Client: The target is a DUF2141 domain-containing protein: MIYSWIFLLGQMWLCFHQGTGKLKIEIVEIRNQKGKILVNLFDKAKGFPTNFQLALCNAELDIPESRRVYVEFDNLPYGDYAVSVLHDENDNKKMDYTLVGLPKEGYCFSNNYRPKIKNPSFRQAGFFLERPLKTLQLKMIYP

The starting minibinder is: QLEPPIRVVATERGDRLWVEMQNANGIIVRILLDDPDDDPTPRSRERIIRRYERRFRAQARRYRRRQ

Predicted starting complex, target first:
């Protein structure tokens, strides 16, 4: 009898944890103010990290004199996410790549994943949003 | 047919100016405008807001609503 009530309370607790959260992202170590910062939020592996049209949400940010940018995504259902960031210095809204498939311009990924040969998978750069607030500080990488 | 509205507003949070955009899925994007020592005129502020609104709407059109 007591164990039945504990199980019932556990189920209600799980229901109360189904909600939305906020993702705060600070991007630092931007080398110059040319062009824009493109931030792409993915909620699934399809299209990550390069097909920005398949992202859940995007932001194009001007680069301030501080060369730090701040973006928040709010009302996000709890779940798996990954972020890709591009410093689009020539303002062409796409990533230029080397012959081996790595970006030619500034980039970064969630978890500050540092690719050696190729872009990360969604899983490698992924994180789980399970609380009302998650904060990321991402550092630009320049080839 | 009508798409859910995309709302773009400028707000002051912690003495900093933010642009806030809400997409059709109810996701809110907030971007810090790192120019708080400029006391922007209503006209200058309006230009900044319109610039970000254009960016957000253009991206939404390219992606087409997907489930």

Consultant: All structures and binding effects here are inferred by computation, not observed.

Client: Might the R13V/I31Y/R55S variant be expected to bind more poorly?

Consultant: Yes, poorer binding is expected. Binder Y31 reaches target V71 as well as L61, but V13 and S55 give up salt bridges to target E72 and D62. Those losses may outweigh the added packing. The starting design remains the template.

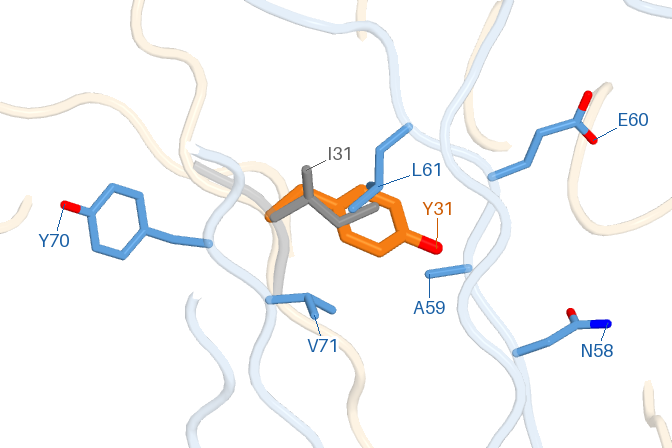
I31Y near target L61 and V71, with the old side chain gray, the new one orange and target residues blue. Throughout, dashed lines are the polar contacts of just the one model drawn; the text counts only contacts that most of the models share.

Client: Is N23L/V29Y/L32E likely to strengthen binding?

Consultant: No, it is predicted to weaken it. Binder Y29 adds a hydrogen bond to the target's N58 backbone, and E32 stays paired with target Y70. Glutamate may suit that aromatic neighbor less than leucine does, though the edits aren't separated.

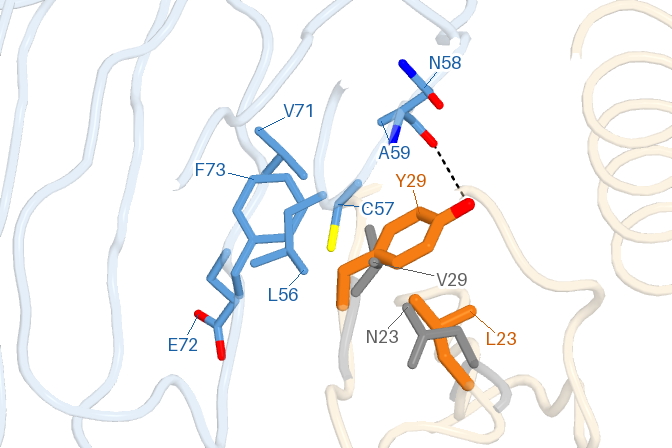
V29Y and N23L near target C57, N58, A59 and F73.

Client: Is this binder improved by I27T/I28E/R55K?

Consultant: It appears not; predicted binding worsens sharply. Binder T27 trades target L56 for C57, E28 puts a negative charge beside target D74, and K55 fails to keep the salt bridge to target D62. Any of these could contribute.

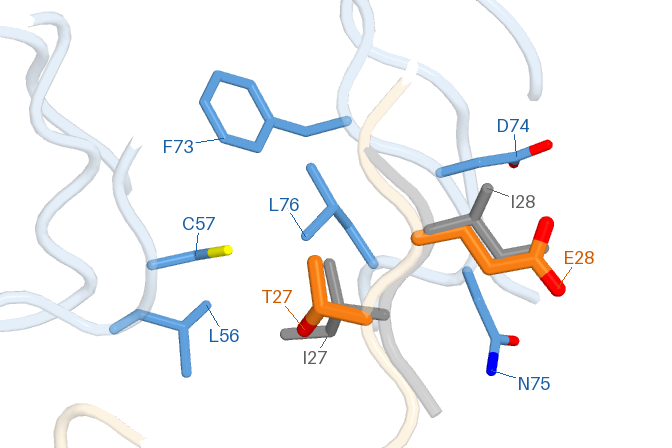
I27T and I28E near target L56, D74 and L76.

Client: Might R55E/Q59N/Y63F bind more poorly?

Consultant: Yes, poorer binding is expected. Binder E55 replaces an attraction to target D62 with likely repulsion from target E60. N59 gains a hydrogen bond to target N58, but F63 loses one, along with contact with target F52 and Q53.

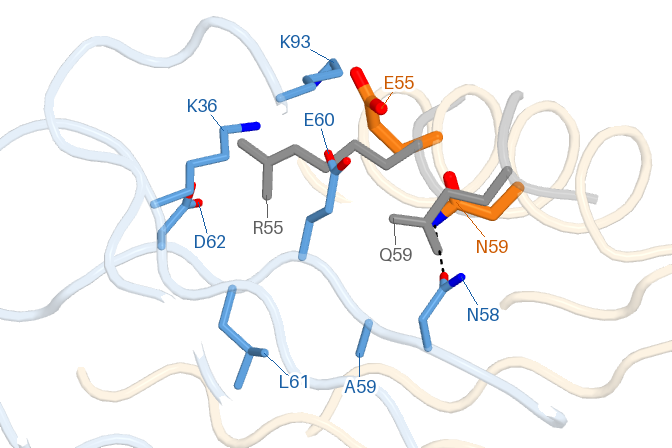
R55E and Q59N near target N58, E60 and D62.

Client: Is R7G likely to strengthen binding?

Consultant: Yes, stronger binding is predicted, and this becomes the template. Position 7, in the binder's first strand, has no lasting target contact before or after. Elsewhere, binder Q1 pairs with the target's A55 backbone and L2 settles against target C57 and N58, while binder Q59 leaves N58. The benefit seems indirect, perhaps through a repositioned N-terminus.

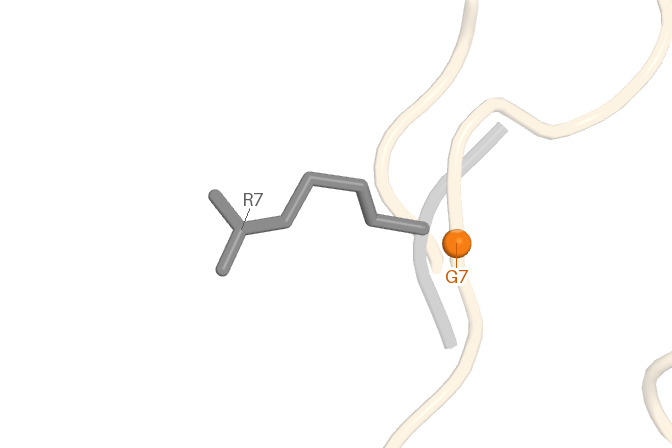
R7G, with no target residue near enough to draw.

Client: Is the binder improved by Q22L/N23W/A60V?

Consultant: It appears so in the predictions, and all three join the template. In the second strand, N23 only grazes target C57, whereas the broad W23 ring rests on C57 and N58. Binder L2 gains backbone pairing with target Q53 as Q1 loses its own pairing. Tryptophan is a plausible contributor, but L22 and V60 could help without touching the target.

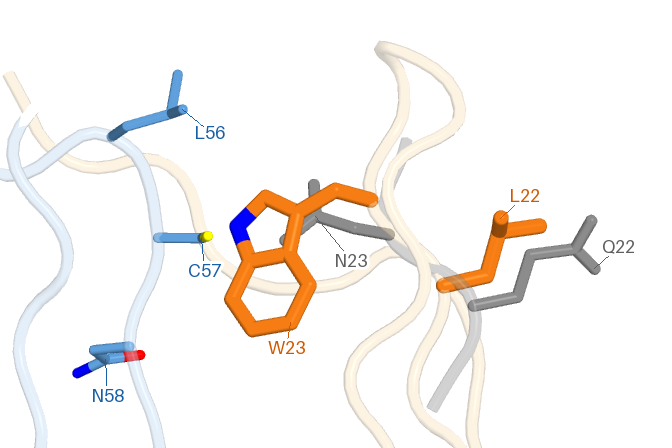
N23W and Q22L near target L56, C57 and N58.

Client: Might R16E/R43A/R66A be expected to bind more poorly?

Consultant: No; it is expected to bind better, so these edits carry forward. Positions 16 and 43 make no stable target contact, A66 drops a hydrogen bond to target Q53, and binder D35 also loses contacts. The interface doesn't explain this gain.

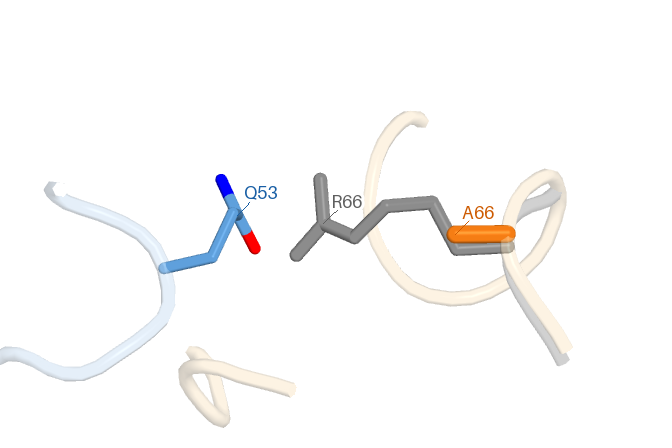
R66A near target Q53.

Client: Is I27Y likely to strengthen binding?

Consultant: No, the prediction is much weaker binding. In the binder's third strand, I27 nestles against target L56 and L76. Tyrosine keeps both and adds target C57, N75 and P77, so more contact need not mean a better fit. The site may prefer a compact aliphatic group.

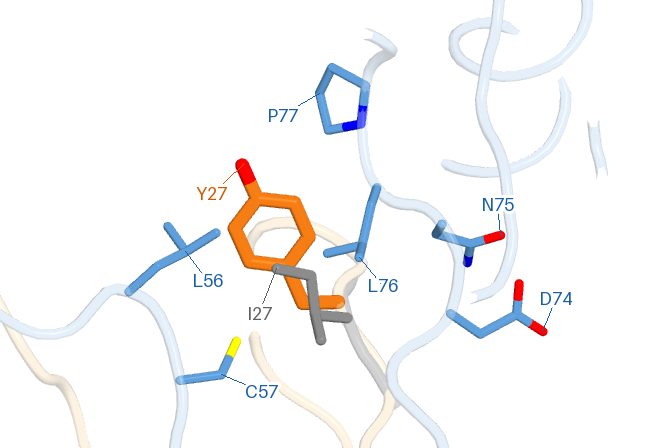
I27Y near target L56, N75, L76 and P77.

Client: Is the binder improved by L2D/V19I/D38S?

Consultant: It appears not; computed binding worsens. Binder D2 stays paired with target Q53 but swaps packing against target N58 for a hydrogen bond, which may not repay the cost of pulling a charge from water. I19 and S38 make little or no target contact.

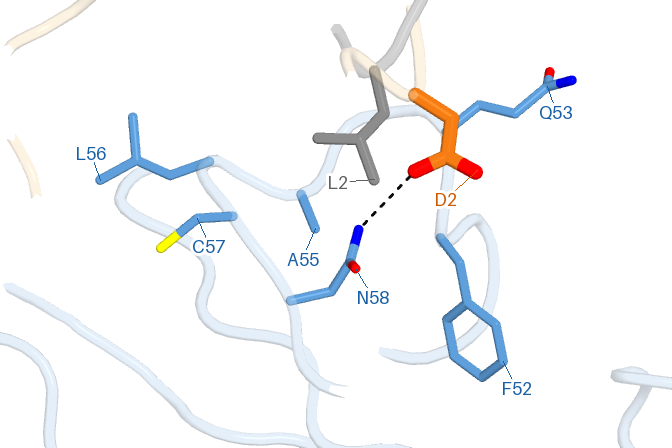
L2D near target Q53 and N58.

Client: Might R62I bind more poorly?

Consultant: Yes, far poorer binding is expected. R62, on the binder's helix, lies against target K93 despite their like charges. Isoleucine loses that contact, and binder Q59 loses its hydrogen bond to target N58. Arginine's reach may help seat this end of the helix.

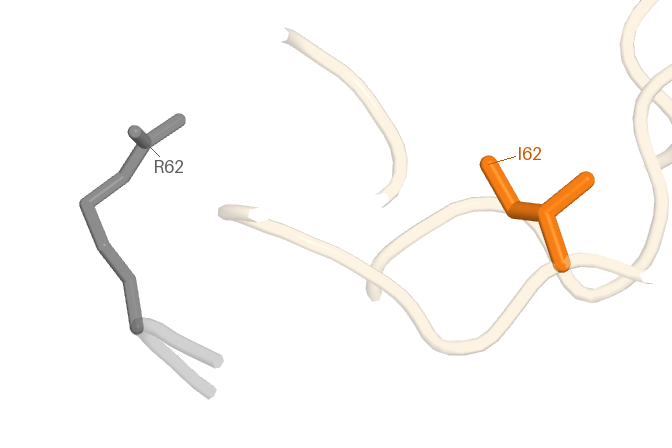
R62I, with the old binder laid onto the new pose and no target residue near enough to draw.

Client: Is R13H/R30K/R51K likely to strengthen binding?

Consultant: No, it is predicted to weaken it greatly. Target E72 loses its salt bridges from both binder positions 13 and 30, although K30 still bridges to target D74 and K51 to target D62. Binder Y52 also lets go of D62. Lysine and histidine seem unable to reproduce the arginine network.

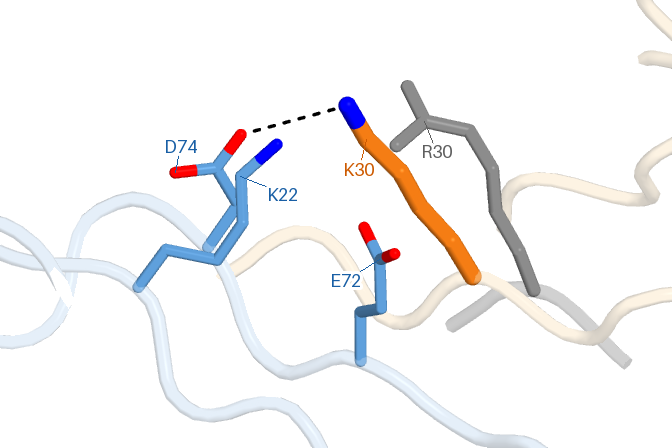
R30K near target K22, E72 and D74.

Client: Is the binder improved by I27Y/I31E/R55Y?

Consultant: It appears not; the prediction is far worse, with no reliable placement on the target. I27Y is already unfavorable alone. I31E puts charge where isoleucine meets target A59 and L61, and R55Y removes a partner of target D62, but the new contacts are unknown.

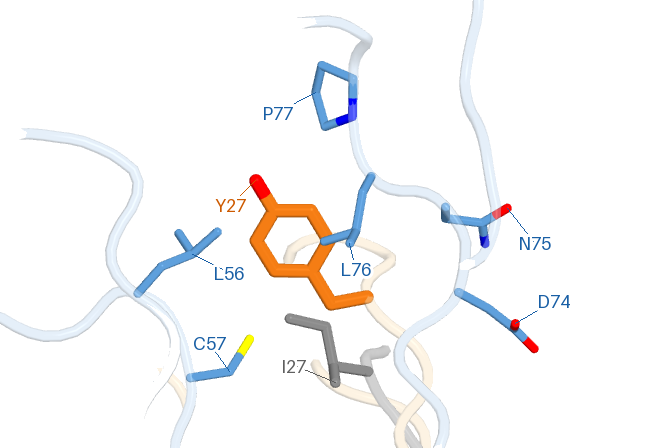
I27Y with target L56, C57 and L76.

Client: Might L32Y be expected to bind more poorly?

Consultant: Yes, much poorer binding is expected. Like leucine, binder Y32 pairs with target Y70 through the backbone and leans against it. Elsewhere, binder L2 slips off target N58, while D34 gains target P64 and S66. These shifts don't readily explain so large a drop.

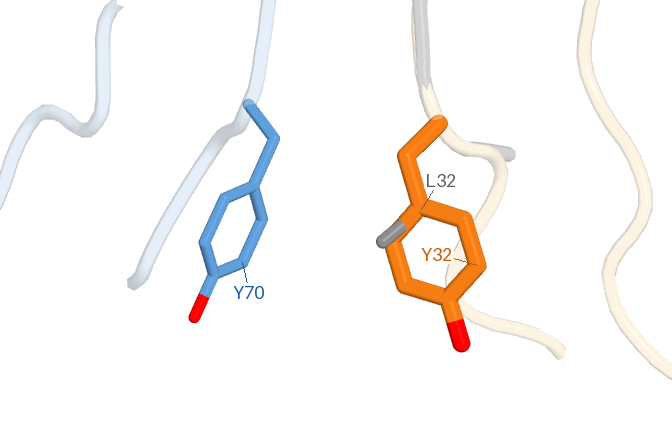
L32Y beside target Y70.

Client: Is L2A/N25L/Y52L likely to strengthen binding?

Consultant: No, predicted binding is far weaker, and the complex is too uncertain to read. In the template, L2 rests on target Q53 and N58, N25 brushes target L56, and Y52 hydrogen-bonds to the target's D62 backbone. Shortening L2 and removing Y52's hydroxyl may loosen separate anchors.

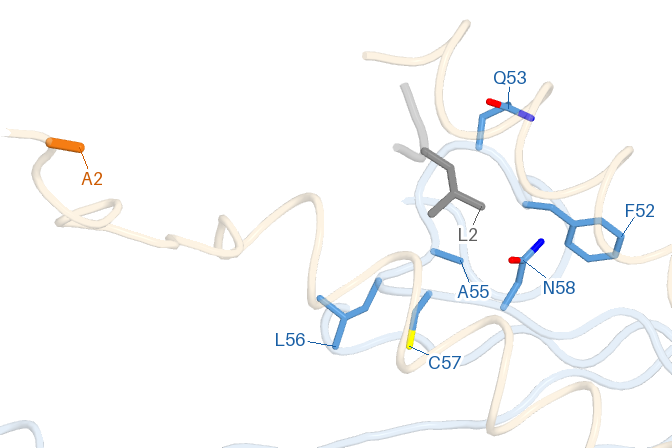
L2A near target Q53 and N58, with the variant laid onto the earlier design's pose.

Client: Is the binder improved by L2N/I28Q/R62K?

Consultant: It appears not; modelled binding falls steeply. Binder N2 and Q28 keep their backbone pairing, but N2 no longer rests on target N58, and K62 loses target K93. As in the R62I round, losing that arginine may matter, even with the charge retained.

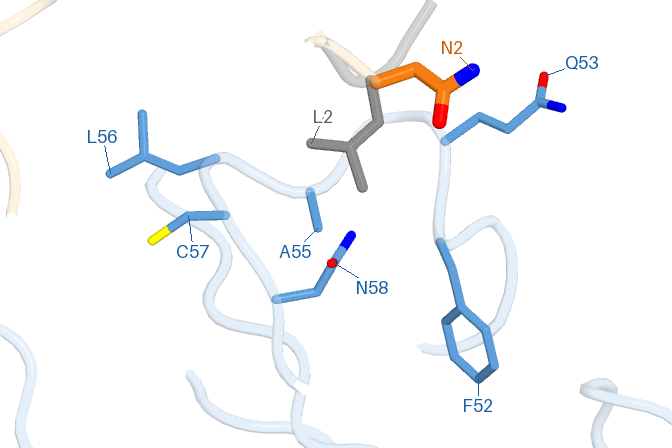
L2N near target Q53 and N58.

Client: Might W23Q/R30P/Y52F bind more poorly?

Consultant: Yes, far poorer binding is expected, and no dependable arrangement emerges. Binder R30 pairs with the target's E72 backbone and bridges to E72 and D74; proline has neither the amide hydrogen nor the charge. The other edits remove the ring against target C57 and the hydroxyl near target D62, so blame may be shared.

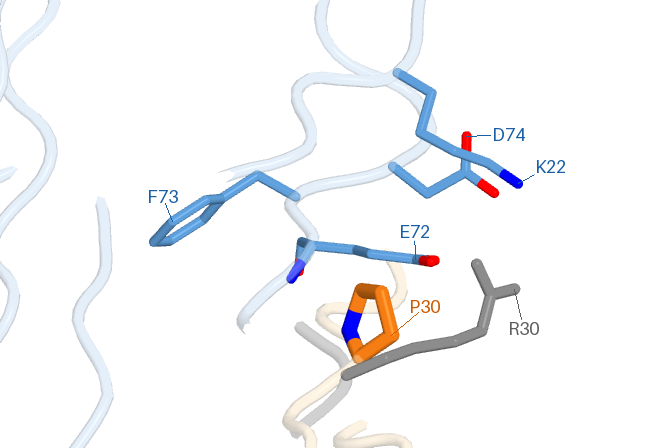
R30P near target E72 and D74, with the variant laid onto the earlier design's pose.

Client: Is L2A/L32E/R55H likely to strengthen binding?

Consultant: No, a large weakening is predicted. Binder A2 loses target N58, while E32 retains target Y70. H55 only skims target K36 and D62, and binder R51 and Y52 lose D62 too, suggesting that the helix's grip comes undone.

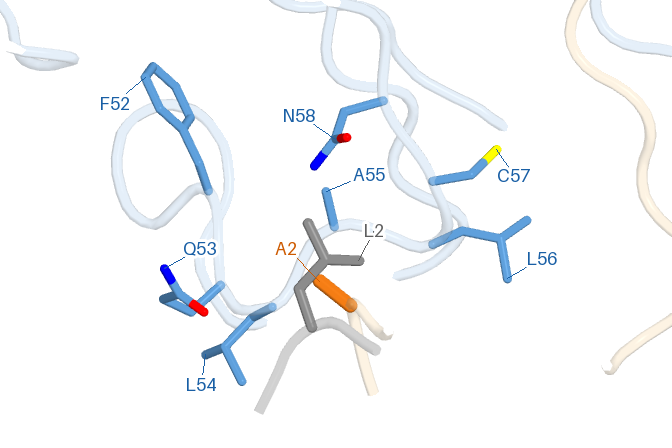
L2A near target Q53, L54 and N58.

Client: Is the binder improved by I27Q/L32I/R55E?

Consultant: It appears not; computed binding is much worse. Polar Q27 gains a hydrogen bond to the target's N75 backbone but leaves target L76, and I32 shifts its packing from target Y70 to E72. E55 again loses the bridge to target D62 and sits near target E60, probably unfavorably.

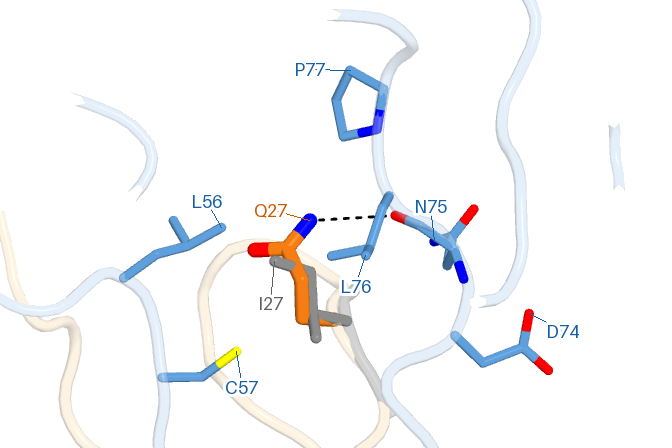
I27Q near target L56, N75 and L76.

Client: Might L2N/G26N/R51H be expected to bind more poorly?

Consultant: Yes, much poorer binding is expected. Binder H51 loses the salt bridge to target D62. N2 exchanges backbone pairing and its contact with target N58 for other hydrogen bonds along target Q53 to A55, which apparently don't compensate. N26 keeps its backbone bond to target N75.

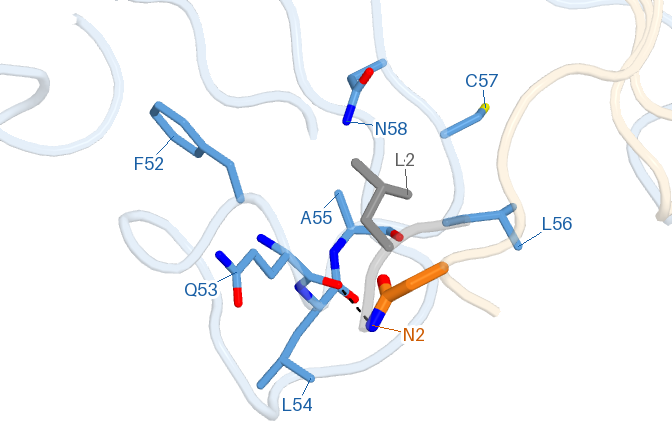
L2N near target Q53, L54 and A55.

Client: Which design comes out best overall?

Consultant: The template carrying R7G/R16E/Q22L/N23W/R43A/A60V/R66A, with a confidently modelled interface and far better predicted binding than the start: QLEPPIGVVATERGDELWVEMLWANGIIVRILLDDPDDDPTPASRERIIRRYERRFRAQVRRYRRAQ

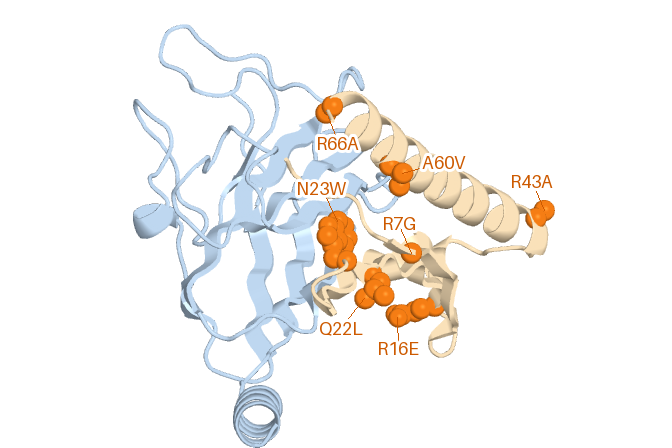
The whole final complex, target pale blue and binder pale orange, with side chains that differ from the start as orange spheres.

Client: What does this target want from a binder?

Consultant: The predictions favor a strand whose positions 28, 30 and 32 pair with the backbone of target D74, E72 and Y70. Along it they favor aliphatic side chains: I27 against target L56 and L76, V29 against target C57 and F73, I31 against target A59 and L61, and L32 against target Y70.

They also favor arginines facing the target's acids: R13 and R30 at target E72, and R51 and R55, supported by Y52, at target D62. Hydrophobic L2 and W23 cover the target's Q53, C57 and N58, while R62 reaches target K93.

The predictions argue against tyrosine at 27 or 32 and isoleucine at 62, each costly alone. Combined edits also suggest avoiding proline in the pairing strand, acids near target E60 or D74, small or polar replacements for L2, and lysine or histidine in place of interface arginines.